Interviewer: The target is S-adenosylmethionine decarboxylase proenzyme from Pseudomonadota: MMQGAYSPGTHVILDFWDAVGLADFSFIASAMRDAARACSATVLDIRLHQFGGEGGVTGVALLAESHISIHTWPEMGYAALDVFMCGACDAQKAIEPLTHAFKPARHNITILTRGDV

The starting minibinder is: GSGESPKELLEKYKEKAAGNPRLASQFQQLLENEENMSTQQIINYLDVLLDIFEGQPEAQEIIRELKRELEEKLQ

This is the structural model for those sequences.
């Protein structure tokens, strides 16, 4: 048995449909910053890449012991996000601010425990 | 300065940030994406940078100076 039931991390996977702001570089960065704050996580860096002027964005927010990633398809209204947090941070706290920011008409949330044995 | 484009301002402030590689790298990222961003969107991103550089007053001052120059262009 590992050192009890405590896991090294939690992974929250979010699928957003009919979402807004998916081609807005600075809006996406702000949403990731807000989600990290909600999890009490410190943002070390944000790196984003946009495919053309109104194309999709792929990116990561590097956090002290964690990350948030995003990929958007504005032409489909779809965003794929993941939030991984370890230690005392709670990745589930990212769900509300991300949902509020992107305002999806439909979403799916999957929560995975990582490293549990 | 007066009449400087957002691109020229980002280049100027990247040079001012040479002593802070993380900040200079952030301005370089903005340079690579500025053609896809309005002036207001660049300003909004600088607010994210102010949060990232919390506790680093010298870096924040550089960010605020750039923000002020960009805000003047919206007048």

Designer: All structures and outcomes here are computed predictions, not measurements.

Interviewer: Would the binder hold the target more firmly with V48F?

Designer: No, less firmly, by prediction. Val48, on binder helix 3, rests against target Ala29, Ser30 and Arg33. Phenylalanine also reaches target Ile46, but while helix 2 gains hydrogen bonds, binder Gln41 loses its bonds to target Asp24 and Ser26. The larger ring may shift how the binder sits.

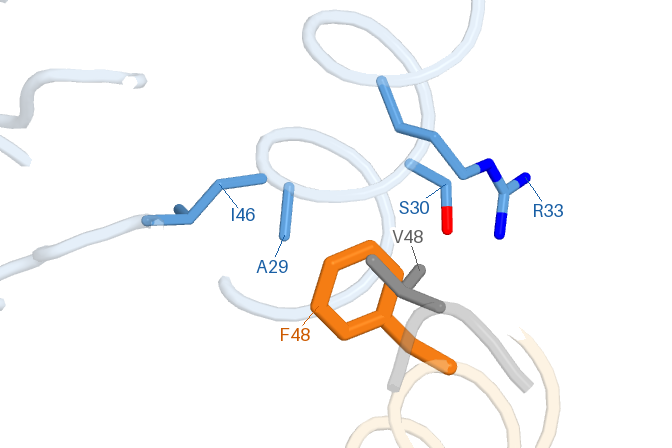
V48F near target Ala29, Ser30, Arg33 and Ile46, with the old side chain gray, the new orange and target residues blue. In every panel, a dashed line is a polar contact in that particular model; the description keeps to bonds found in a majority of the models.

Interviewer: Briefly: I52L and binding?

Designer: No predicted effect, so the parent sequence stays. Either side chain at this loop position lies against target Val43 and Ile46, suggesting that the hydrophobic patch accepts both shapes.

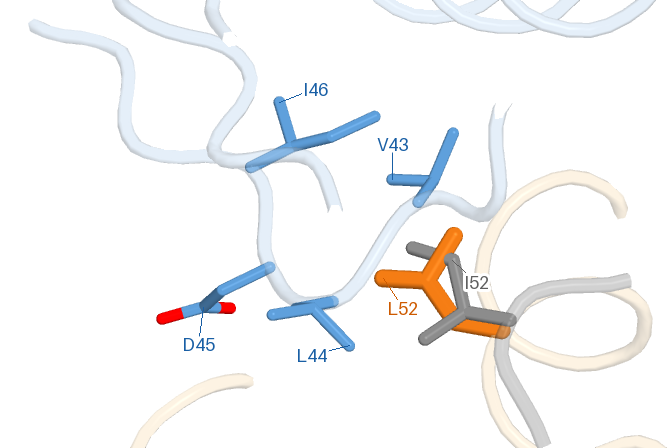
I52L beside target Val43 through Ile46.

Interviewer: Is binding lost with N36T?

Designer: No, it's predicted to be preserved. Threonine, also small and polar, maintains this helix 2 contact with target Gly53. Without a gain, the swap isn't kept.

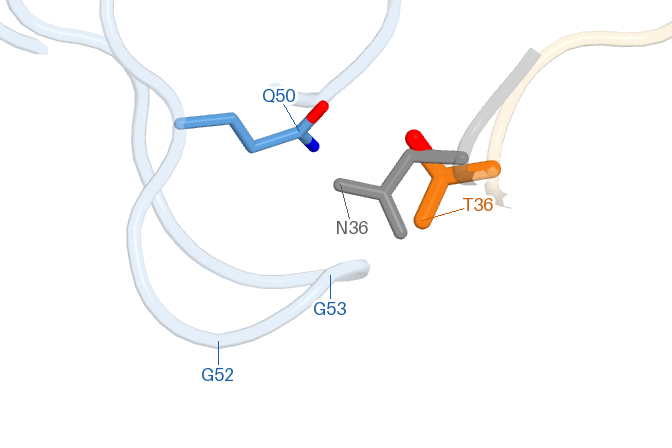
N36T near target Gln50, Gly52 and Gly53.

Interviewer: Predict the consequence of Q41K and I52A for target engagement.

Designer: Probably weaker engagement. Lys41, on binder helix 3, forms a salt bridge with target Asp24, but binder Ala52 only grazes the patch isoleucine covers. Lost packing may outweigh the new charge pair, though neither swap is isolated.

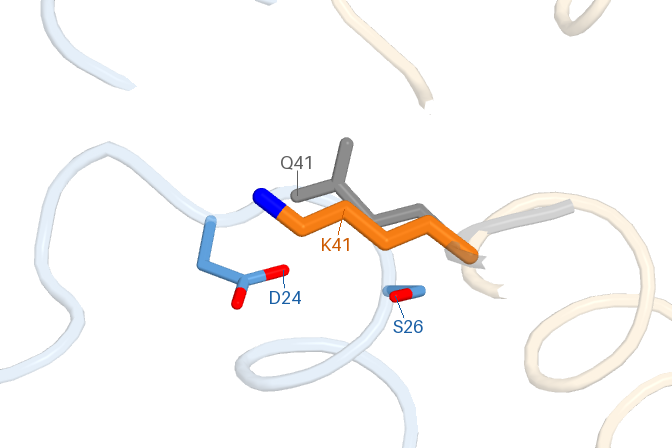
Q41K beside target Asp24 and Ser26.

Interviewer: Would S25W with N36H make the binder better?

Designer: Probably not; it looks worse. Ser25, on binder helix 2, hydrogen-bonds to target Arg47, whereas tryptophan only leans against it. Binder His36 still meets target Gly53. The missing bond could matter, but either swap may be responsible.

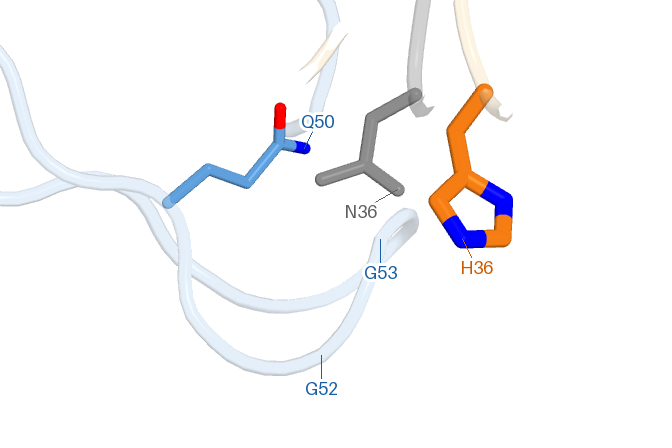
N36H near target Gln50, Gly52 and Gly53.

Interviewer: Does combining Q29R, N36T and V48L weaken binding?

Designer: Yes, sharply in the prediction, with no reliable bound arrangement. Gln29, on binder helix 2, normally bonds to the backbone of target Ile46 and Leu48 and touches Arg47, which might repel an incoming arginine. N36T alone looks neutral, but V48L may contribute.

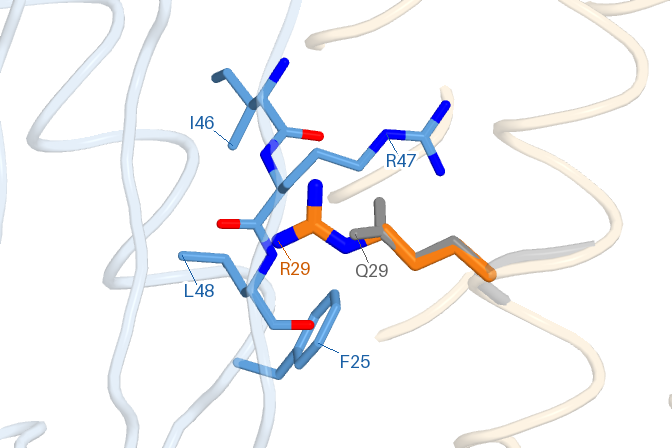
Q29R overlaid on the earlier design's pose, near target Phe25, Ile46, Arg47 and Leu48.

Interviewer: Would Q41F with Y45F give a firmer hold?

Designer: No, a far looser one is predicted, and the mutant's placement is uncertain. Phenylalanine cannot reproduce binder Gln41's side-chain bond to target Asp24, and it lacks the hydroxyl of binder Tyr45. I can't separate those losses.

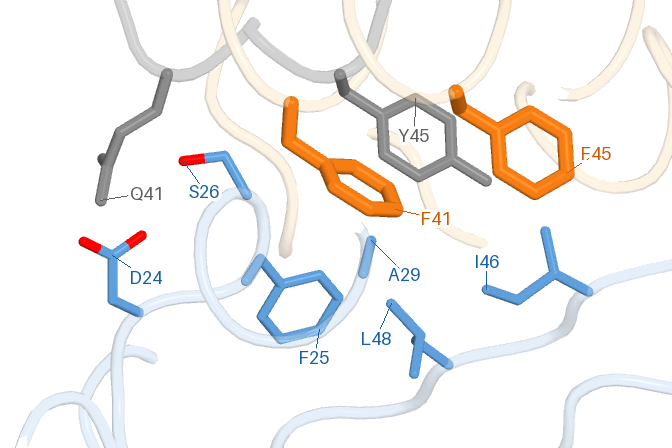
Y45F and Q41F near target Asp24, Phe25, Ser26 and Ala29.

Interviewer: Briefly: D51Q and binding?

Designer: It's predicted to impair it. Asp51, on binder helix 3, forms salt bridges with target Arg33 and Arg37. Neutral glutamine still touches Arg33 but loses both bridges, so the charge appears useful in this parent sequence.

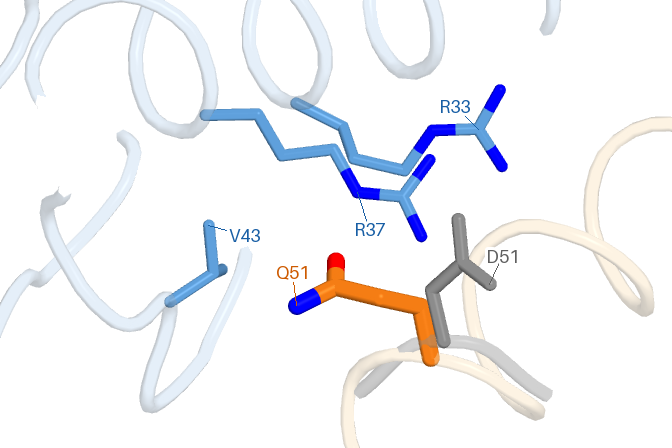
D51Q beside target Arg33, Arg37 and Val43.

Interviewer: Is binding lost with Y45L?

Designer: Yes, predicted binding declines. Tyr45, on binder helix 3, covers target Phe25, Ser26 and Ala29. Leucine no longer reaches Ala29, suggesting that the ring's reach matters as well as its hydrophobicity.

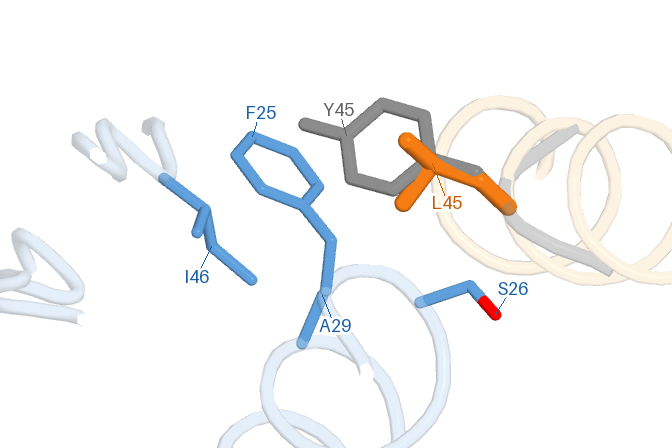
Y45L near target Phe25, Ser26, Ala29 and Ile46.

Interviewer: What do you predict for engagement with Q41L, V48D and I52L?

Designer: Probably much weaker engagement, with no dependable pose to inspect. Binder Leu41 cannot hydrogen-bond through its side chain, and Asp48 puts a charge where valine nestles against the target helix. Both are plausible costs, since I52L alone looks harmless.

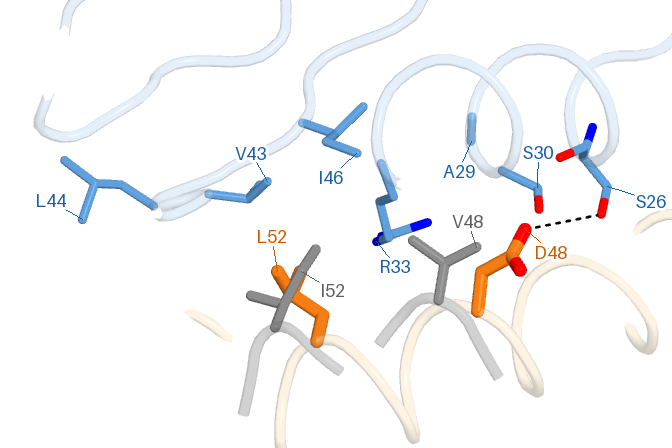
V48D and I52L near target Ala29, Ser30, Arg33, Val43 and Ile46.

Interviewer: Would Q29M make the binder better?

Designer: Probably, yes. Methionine gives up glutamine's hydrogen bonds to the target backbone, yet fits against target Phe25, Arg47 and Leu48. A flexible, nonpolar chain seems to suit this largely greasy spot. Q29M enters the parent sequence.

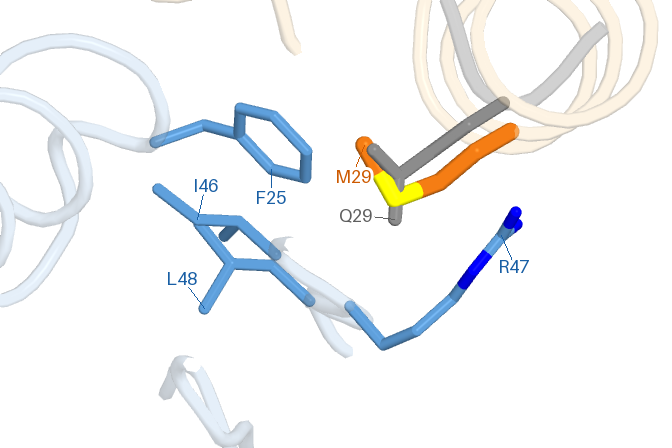
Q29M among target Phe25, Ile46, Arg47 and Leu48.

Interviewer: Does the mutant with Q26E, M29R and Y45W bind more weakly?

Designer: Yes, far more weakly by prediction, and no convincing complex emerges. Arginine at binder position 29 again faces a greasy spot beside a positive charge. However, binder Glu26 could be repelled by target Asp45, and binder Trp45 could crowd the target helix.

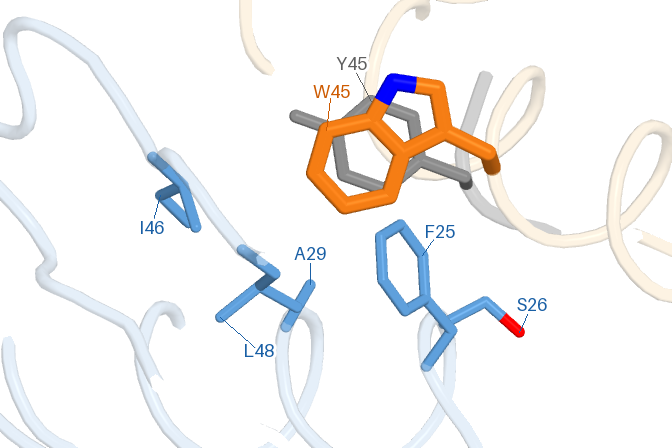
Y45W near target Phe25, Ser26, Ala29, Ile46 and Leu48.

Interviewer: Would the binder grip more firmly with Q26H, M29N and V48M?

Designer: No, the expected grip is much weaker, and the pose is unresolved. Short, polar asparagine probably cannot replace binder Met29's packing. Histidine may also disturb binder Gln26's bonds to target Asp45 and Ile46, while methionine adds bulk at binder position 48.

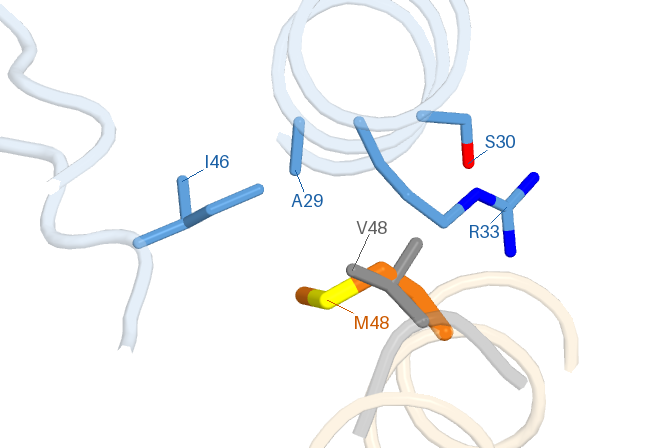
V48M beside target Ala29, Ser30, Arg33 and Ile46.

Interviewer: Briefly: L10I, Q26E and Q41N, and binding?

Designer: Together they improve predicted binding, and all join the parent sequence. Where binder Gln41 bonds only to target Asp24, the shorter Asn41 also bonds to target Ser26 and the backbone of Phe25 and Ser26. That may outweigh binder Glu26 losing its hydrogen bonds and sitting near the like-charged target Asp45. Position 10, on binder helix 1, makes no lasting target contact. No swap earns sole credit.

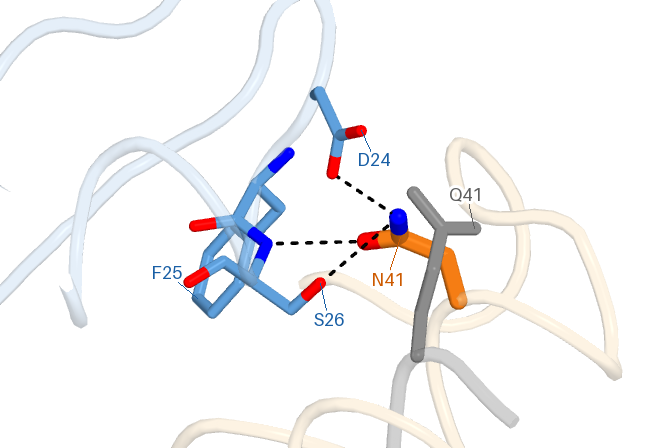
Q41N beside target Asp24, Phe25 and Ser26.

Interviewer: Is binding lost with E4M and F53P?

Designer: No, a gain is predicted, and both are carried forward. Neither loop position touches the target consistently before or after, and binder Asp51 loses its salt bridges. The contacts don't explain this result.

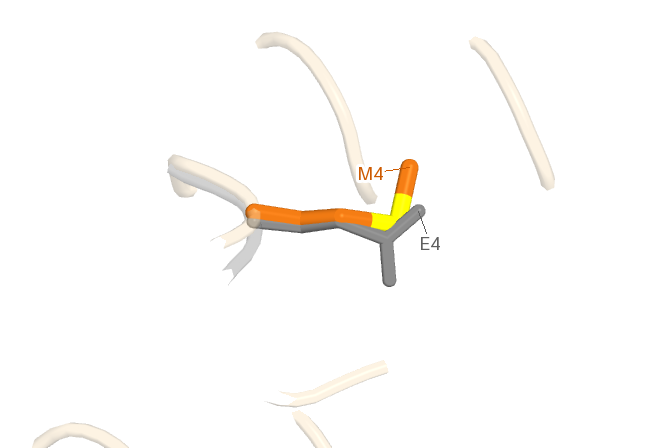
E4M, with no target residue close enough to be drawn.

Interviewer: Predict what N33W with N36A does to engagement.

Designer: Probably far weaker engagement, with no trustworthy pose. In the parent sequence, these helix 2 asparagines bond to the target strand's backbone: binder Asn33 to Leu48 and Gln50, and binder Asn36 to Gln50. Removing both amides plausibly undoes that attachment, and tryptophan may not fit.

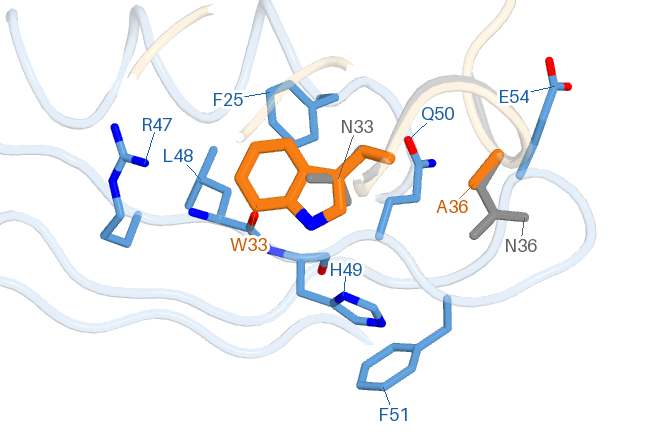
N33W and N36A overlaid on the earlier design's pose, near target Phe25, Leu48, Gln50 and Phe51.

Interviewer: Would S25Y, N41T and V48H make the binder better?

Designer: Probably not; it looks far worse and can't be placed reliably. Tyrosine may disrupt binder Ser25's bonding to target Arg47, threonine may miss binder Asn41's hydrogen bonds, and histidine enlarges binder position 48. Their shares are unknown, and the parent sequence stands.

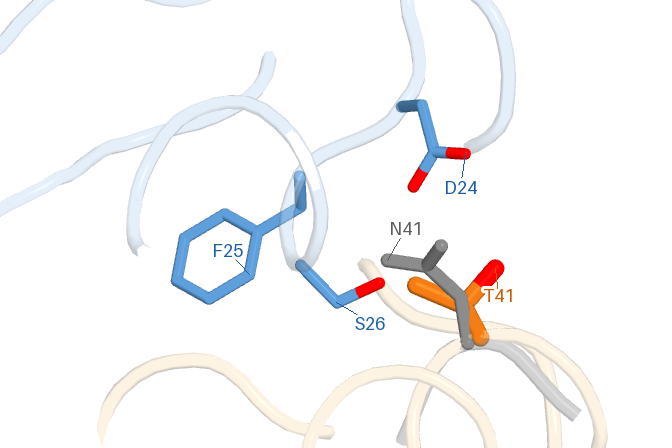
N41T beside target Asp24, Phe25 and Ser26.

Interviewer: Which design comes out best?

Designer: The one carrying E4M, L10I, Q26E, Q29M, Q41N and F53P. It is predicted to be far better than the start, with a confidently modelled interface: GSGMSPKELIEKYKEKAAGNPRLASEFQMLLENEENMSTQNIINYLDVLLDIPEGQPEAQEIIRELKRELEEKLQ

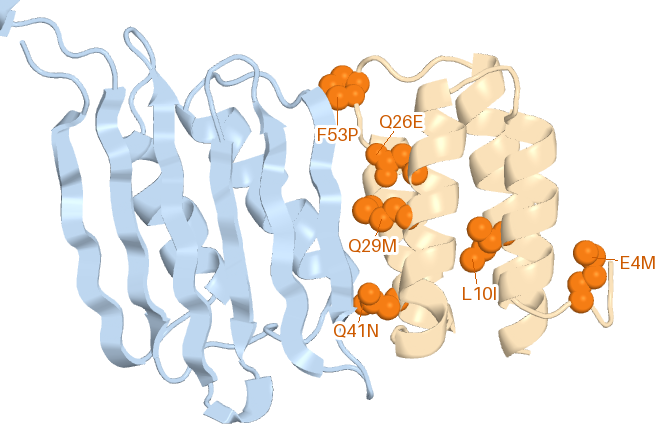
The final complex, with the target pale blue, the binder pale orange and side chains that differ from the start as orange spheres.

Interviewer: What does this target want from a binder?

Designer: The predictions favor nonpolar cover around target Phe25, supplied by binder Met29, Met37 and Tyr45. Single swaps support methionine over glutamine at 29 and tyrosine over leucine at 45. Around that core, they favor short hydrogen-bonding side chains: binder Asn41 at the start of the target helix, Asn33 and Asn36 along the target strand's backbone, and Ser25 at target Arg47. That evidence comes from combined swaps, and threonine is tolerated at 36 in the starting design.

Binder position 52 accepts isoleucine or leucine. Aspartate beats glutamine at 51 early on, although its salt bridges are absent from the final complex. The predictions argue against a large ring at binder position 48 and, less certainly because other swaps accompany them, against arginine or asparagine at 29, alanine at 52, bulky aromatics at 25 or 33, and nonpolar side chains at 41.